A tyrosine flanked by a lysine and a glutamate marked the site on the target, a PqqD family protein from Bacteroidales. It lay in a loop beside a helical surface, and an antibody Fv was modeled against both. Every structure here was computed, so each effect on binding is a prediction rather than a measurement.

Target sequence: MRIKEGFKMRTLGNEFIIVGEGLAQVNFNKMISLNHTAAYLWQEVFGKEFTNADLVKLLLDKYEVTEEVATADVDNLVKKWIEAGLVEE

Starting Fv: VH: EVQLVESGGGLVQPGGSLRLSCAASGFTFRSYNIHWVRQSPGKGLEWVARIKPRRGTTRYADSVKGRFTISADTSKNTAYLQMNSLRAEDTAIYYCSREYHGYIAGLDYWGQGTLVTVSS VL: DIQMTQSPILLSASVGDRVTITCRASQDILPFLAWYQQRTNGSPRLLIYSAYDLQSGVPSRFSGSRSGTDFTLTISSLQPEDEADYYCQQYYSLPWTFGAGTKVEIK

Co-folded model of the target and the binder:
Amino acid sequence: MRIKEGFKMRTLGNEFIIVGEGLAQVNFNKMISLNHTAAYLWQEVFGKEFTNADLVKLLLDKYEVTEEVATADVDNLVKKWIEAGLVEE
Amino acid sequence: EVQLVESGGGLVQPGGSLRLSCAASGFTFRSYNIHWVRQSPGKGLEWVARIKPRRGTTRYADSVKGRFTISADTSKNTAYLQMNSLRAEDTAIYYCSREYHGYIAGLDYWGQGTLVTVSS
Amino acid sequence: DIQMTQSPILLSASVGDRVTITCRASQDILPFLAWYQQRTNGSPRLLIYSAYDLQSGVPSRFSGSRSGTDFTLTISSLQPEDEADYYCQQYYSLPWTFGAGTKVEIK
């Protein structure tokens, strides 16, 4: 999968939001917020093809978390990105 | 109380070896990443190596890769830095430090340091 | 490797002054930045993590902020015990890298 073009990550205070640019911005008023970990994953995979396994590997290298926790968190995050229309297959 | 205590520093000739120890207490050792960071007048603070004791995985700075080995013995709550083929530029105070566990990364506790001097 | 450029190298201030130290990253590190204090003959002590967050036990006069790749440590009212060297550090990616440090002196 890949993050769709036209979405940018912006800072709001010490949090991150995903906003659409151009036509996507005009047609969608909802902001998608990311915590620091989700923002890290977004920045690492932006402009690249990736899988859920790629995101899990990034978390396991960066943090001290179990594979079970990282897998569950990635599954939930990717589901959210798909439902929000942020990624393409 | 979280404590990290380094030992094993000393004077050694170029090409020599030393083994540093980092004795940990006051926390679940296996659940935290351990780092070695060194400090010298010429280079300041320099990250050296990391071990994830739960997984046994390691990472190294390019300047020490192939010469230094980080390890951990979870039964002794101790991390080690085996330093081989030492050079004058390895002269520094060596700190061990604990990284947060979970989704926070950063060095929240540091030991007192142990001095390594590499000189003829 | 990510370079951290810290300024000023030396800062001389009076008790009660507002002190600001800056650090610039050579690339976007998000808020994955820490600030450390090191007193003479002491070890580094974590003050701020995640650019903004105060470590437990650190006085509330310390604060951090971020604007893009520019990061700031602020001491709102300098105290005598704040005389130390201060370092920023990125932990976005390995190798982790530190600024060269700022010496804060009480004049």

Heavy- and light-chain residues carry the prefixes H: and L:, and target residues carry none. Numbering is sequential along each chain. Each design was compared with the parent, the best design up to that point.

The first design combined H:R54K with L:Y92L. H:Arg54 had formed a salt bridge with Glu64, while L:Tyr92 had packed against Tyr40, Gln43 and Glu44 and hydrogen-bonded to the latter two and, through its backbone, to Lys62. Predicted affinity decreased sharply. No reliable pose emerged; leucine's lack of a hydroxyl may have mattered, but the replacements could not be separated.

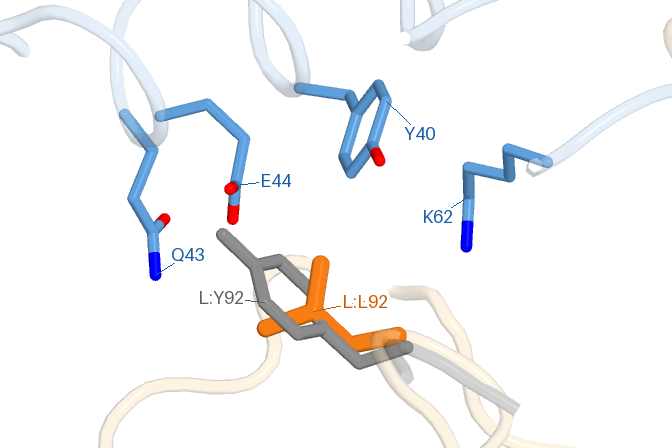
L:Y92L near Tyr40, Gln43, Glu44 and Lys62, with the old side chain gray, the new one orange and target residues blue. Throughout, dashed lines are the polar contacts of just the one model drawn; the text follows the consensus of the predictions, so the two can differ.

H:R54K was next paired with L:P31E, replacing a proline that had rested on Phe16 and His36. This design was predicted to bind much worse, and its placement was uncertain. A carboxylate may have suited the aromatic surface poorly, although the lysine could also have been responsible.

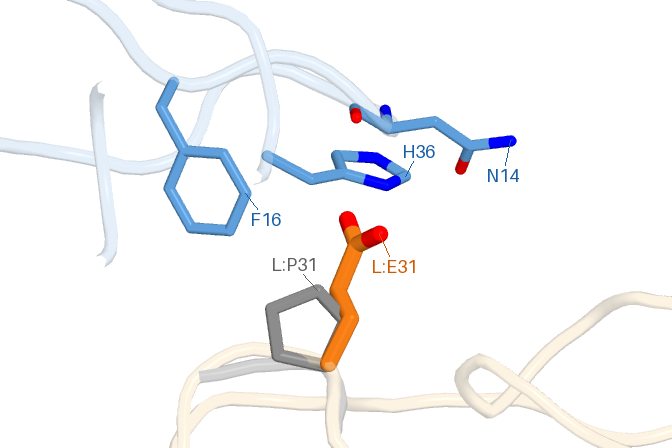
L:P31E with Asn14, Phe16 and His36.

H:H101G removed a CDR-H3 ring that had packed against Glu64. Predicted affinity was essentially unchanged, and the parent was kept. Glycine only grazed Glu64, suggesting that the ring had contributed little.

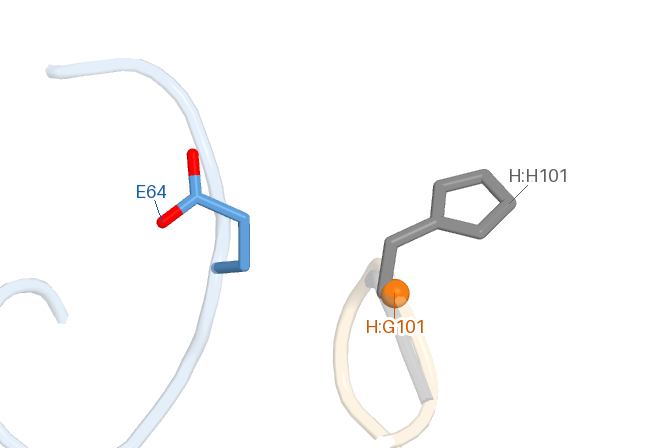
H:H101G beside Glu64.

H:R59L and H:Y103H came together. H:Arg59 had been salt-bridged to Asp61, and H:Tyr103 had nestled among Thr37, Leu59, Tyr63, Val65 and Asp73, hydrogen-bonding to the last. A large decrease in predicted affinity followed, with no dependable pose. Either the missing charge or the smaller, more polar ring could have accounted for it.

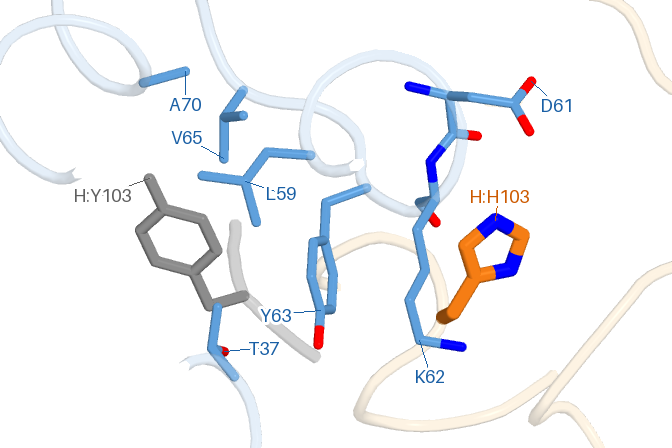
H:Y103H, superposed on the parent's pose, near Thr37, Leu59, Tyr63 and Val65.

Another design joined H:G102K to L:W96Y. H:Gly102 had shared a backbone-to-backbone hydrogen bond with Glu64, whereas L:Trp96 had no persistent target contact. The pair was predicted to bind far worse, and the complex could not be modeled with confidence. Lysine may have crowded the close backbone approach, or tyrosine may have disturbed the Fv itself.

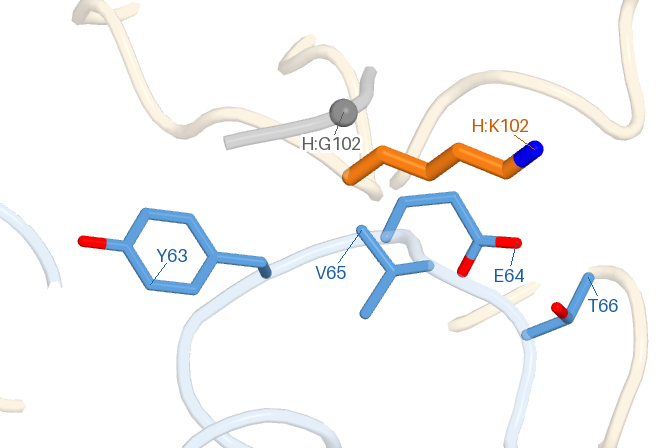
H:G102K, superposed on the parent's pose, with Tyr63, Glu64, Val65 and Thr66.

L:F32M replaced a CDR-L1 ring that had touched His36, Tyr40 and Lys62. Predicted affinity decreased. Methionine retained Tyr40 and Lys62 but missed His36, and framework residue L:Arg66 no longer packed on Phe16. A flexible chain probably covered this surface less well than a flat ring.

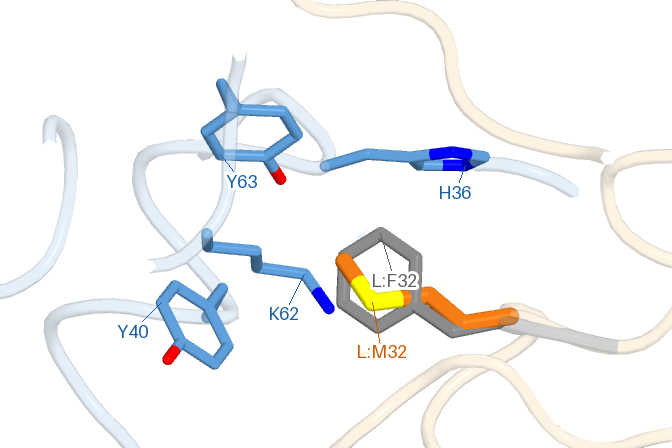
L:F32M among His36, Tyr40, Lys62 and Tyr63.

H:R54P and H:I104Y altered the arginine paired with Glu64 and an isoleucine that had just brushed Tyr63. The result was predicted to bind much worse and had no trustworthy pose. Proline could not form the salt bridge and may have strained CDR-H2, but the added bulk of tyrosine was another possible cause.

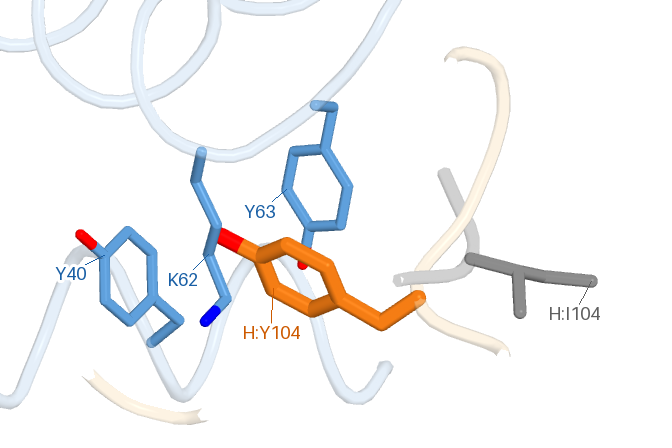
H:I104Y, superposed on the parent's pose, near Tyr40, Lys62 and Tyr63.

L:L30T shortened a side chain that had lain against Phe16, Ala39, Tyr40 and Gln43. On its own, it caused a steep decrease in predicted affinity. The model settled on no clear pose, plausibly because the small, polar threonine left this largely hydrophobic patch unfilled.

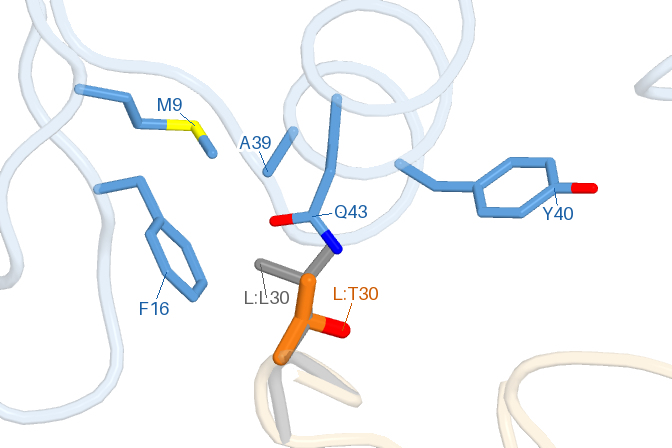
L:L30T, superposed on the parent's pose, with Met9, Phe16, Ala39, Tyr40 and Gln43.

L:L30H put an imidazole in place of the same leucine. It too was predicted to bind far worse, with no credible placement. Taken with threonine, this suggested that the patch favored a nonpolar side chain of leucine's shape.

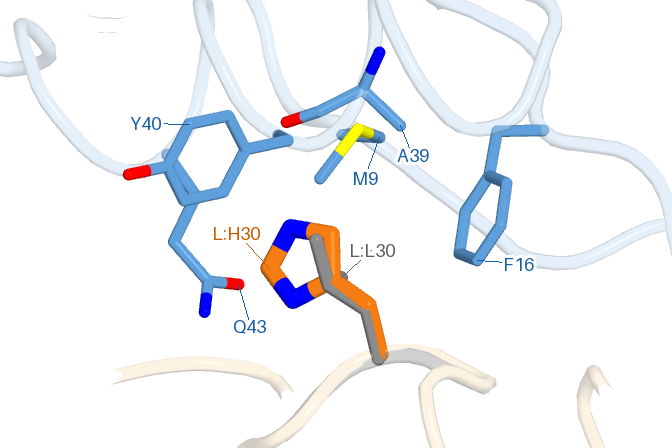
L:L30H, superposed on the parent's pose, with Met9, Phe16, Ala39, Tyr40 and Gln43.

H:I34M, at a CDR-H1 position without lasting target contact, accompanied L:P31V, at the proline against Phe16 and His36. Predicted affinity increased, and this design became the parent, carrying both replacements forward. Valine kept the proline's partners, methionine stayed off the target, and the packing of L:Arg66 on Phe16 disappeared. The contacts did not explain the gain, and neither replacement could be credited alone.

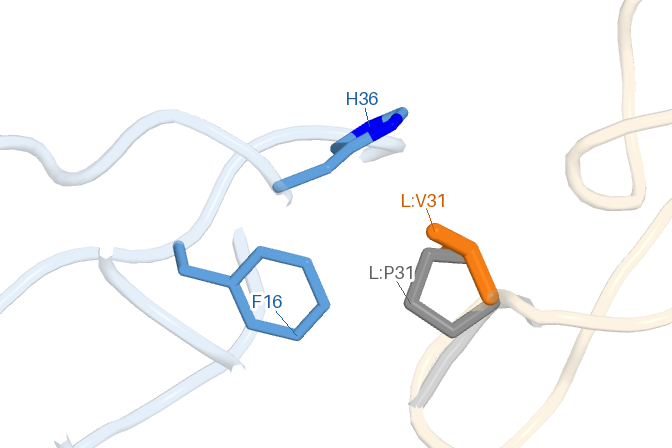
L:P31V against Phe16 and His36.

H:N33L and H:R59Y changed an asparagine that had skimmed Tyr63 and Glu64, and the arginine bridged to Asp61. This design was predicted to bind worse than the new parent. Leucine packed against Glu64, but tyrosine scarcely reached Asp61, which also lost its salt bridge with H:Arg50 and its packing with H:Lys52. Weaker charge pairing there was a likely, though unisolated, cause.

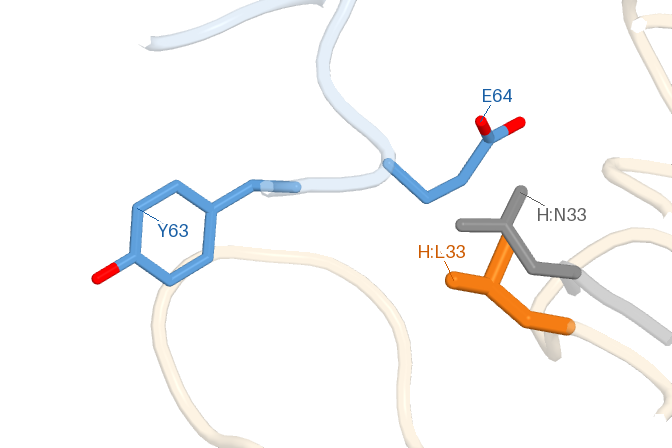
H:N33L beside Tyr63 and Glu64.

L:Y92I replaced the CDR-L3 tyrosine that had spanned Tyr40, Gln43 and Glu44. Predicted affinity decreased greatly. Isoleucine kept the Tyr40 packing and the backbone bond to Lys62 but lost Gln43 and Glu44. L:Asp28 also lost its backbone bond to Gln43, while L:Tyr52 gained a hydrogen bond to the Gly13 backbone. The polar side of this helix appeared to need tyrosine's reach and hydroxyl.

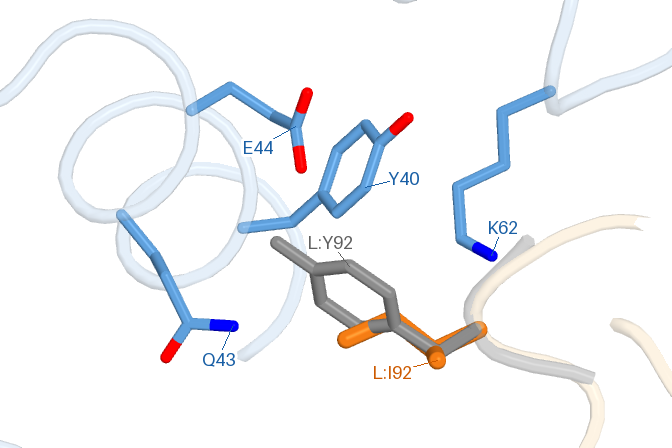
L:Y92I with Tyr40, Gln43, Glu44 and Lys62.

H:N33H enlarged the asparagine at the edge of Tyr63 and Glu64. The design was predicted to bind much worse. Histidine packed against both and hydrogen-bonded to Glu64, yet H:Lys52 lost its bond to the Tyr63 backbone and H:His101 its packing on Glu64. The ring may have made its contacts by displacing its neighbors.

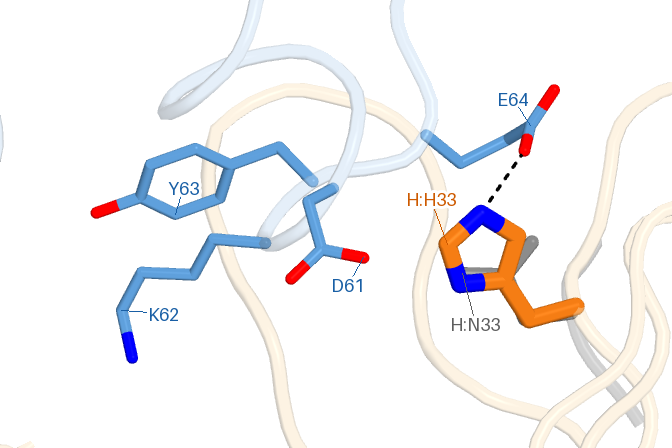
H:N33H near Asp61, Lys62, Tyr63 and Glu64.

H:G102L with H:Y103R replaced both the glycine bonded to the Glu64 backbone and the tyrosine reaching Asp73. A large decrease in affinity was predicted. Neither new residue held a stable contact, although H:Ile104 now packed on Tyr63. The tip of CDR-H3 had apparently disengaged, through added bulk, a charge in a mostly nonpolar pocket, or both.

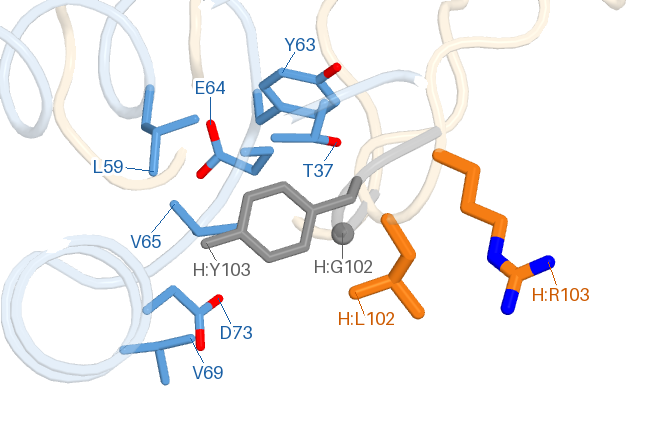
H:Y103R and H:G102L with Thr37, Leu59, Tyr63, Glu64, Val65, Val69 and Asp73.

L:F32L revisited the phenylalanine lying against His36, Tyr40 and Lys62. It was predicted to bind far worse. Leucine lost His36 and barely reached the other two. As with methionine, hydrophobicity seemed insufficient without the breadth of an aromatic ring.

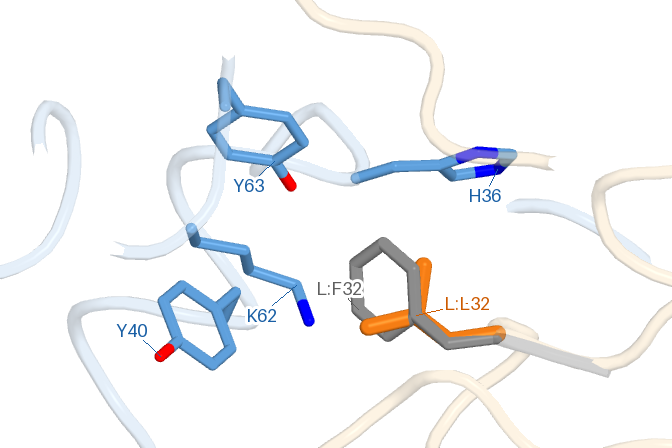
L:F32L among His36, Tyr40, Lys62 and Tyr63.

H:Y103V changed only the tyrosine seated between Thr37, Leu59, Tyr63, Val65 and Asp73. Predicted affinity decreased. Valine touched Lys62 instead, H:His101 and H:Gly102 let go of Glu64, and L:Phe32 left His36. These wider losses implied that the tyrosine had helped to position the whole Fv.

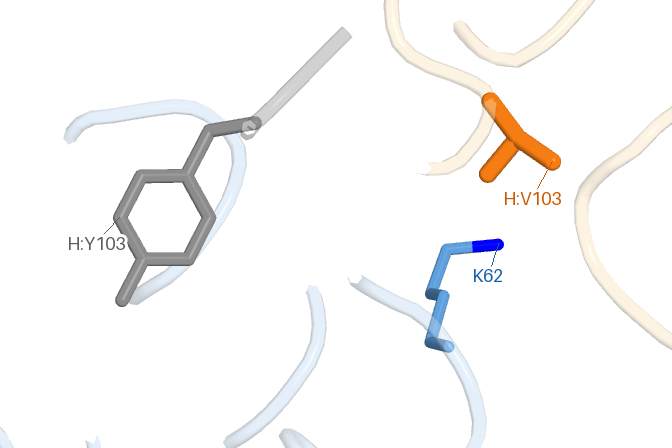
H:Y103V beside Lys62, with the parent superposed on the new pose.

H:K52M replaced a CDR-H2 lysine that had packed on Asp61 and hydrogen-bonded to the backbone of Leu60 and Tyr63. The design was predicted to bind better and became the parent. Methionine kept the Asp61 packing without those bonds, and H:Arg54 gained contact with Thr66. The lysine's bonds may not have repaid the cost of partly burying its charge among nearby arginines.

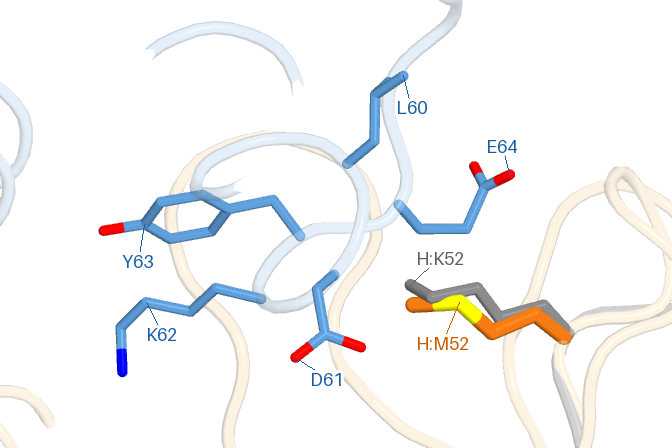
H:K52M with Leu60, Asp61, Lys62, Tyr63 and Glu64.

H:Y103S cut the tyrosine in the Leu59 and Val65 pocket back to a small polar residue. Relative to the methionine-bearing parent, predicted affinity decreased. Serine packed only against Tyr63, and the contacts of H:Arg54 with Thr66, H:Gly102 with Glu64 and H:Ala105 with Tyr63 were lost. A hydroxyl apparently could not serve without the ring that filled the pocket and carried it to Asp73.

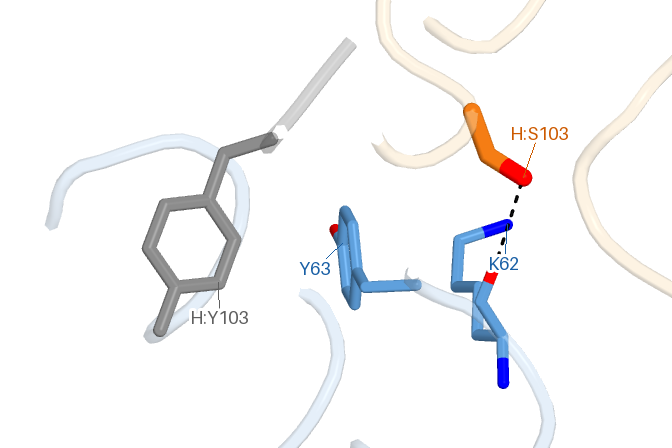
H:Y103S near Lys62 and Tyr63, with the parent superposed on the new pose.

The best design overall carried H:I34M, H:K52M and L:P31V. It was predicted to bind far better than the starting Fv, and its interface was modeled with confidence.

Final Fv: VH: EVQLVESGGGLVQPGGSLRLSCAASGFTFRSYNMHWVRQSPGKGLEWVARIMPRRGTTRYADSVKGRFTISADTSKNTAYLQMNSLRAEDTAIYYCSREYHGYIAGLDYWGQGTLVTVSS VL: DIQMTQSPILLSASVGDRVTITCRASQDILVFLAWYQQRTNGSPRLLIYSAYDLQSGVPSRFSGSRSGTDFTLTISSLQPEDEADYYCQQYYSLPWTFGAGTKVEIK

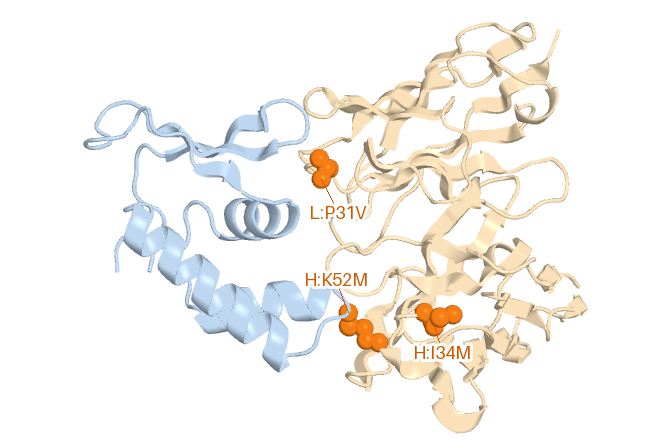
The final complex, with the target pale blue, the Fv pale orange and side chains that differ from the start as orange spheres.

Overall, the predictions favored tyrosine at H:103, filling the pocket beside Tyr63 and bonding to Asp73, and at L:92, reaching Gln43 and Glu44. Around Tyr40 they favored nonpolar leucine at L:30 and aromatic phenylalanine at L:32. Valine at L:31 was favored in combination with methionine at H:34.

Along the acidic stretch, the best model paired H:Arg50 and H:Arg59 with Asp61 and H:Arg54 with Glu64, while H:Gly102 met the Glu64 backbone, although none of these was tested alone. Neutral methionine was preferred to lysine at H:52, and the side chain at H:101 seemed dispensable. The predictions argued against shrinking the two tyrosines, giving up the ring at L:32, placing polar residues at L:30 or adding bulk at H:33, even where that created a new contact.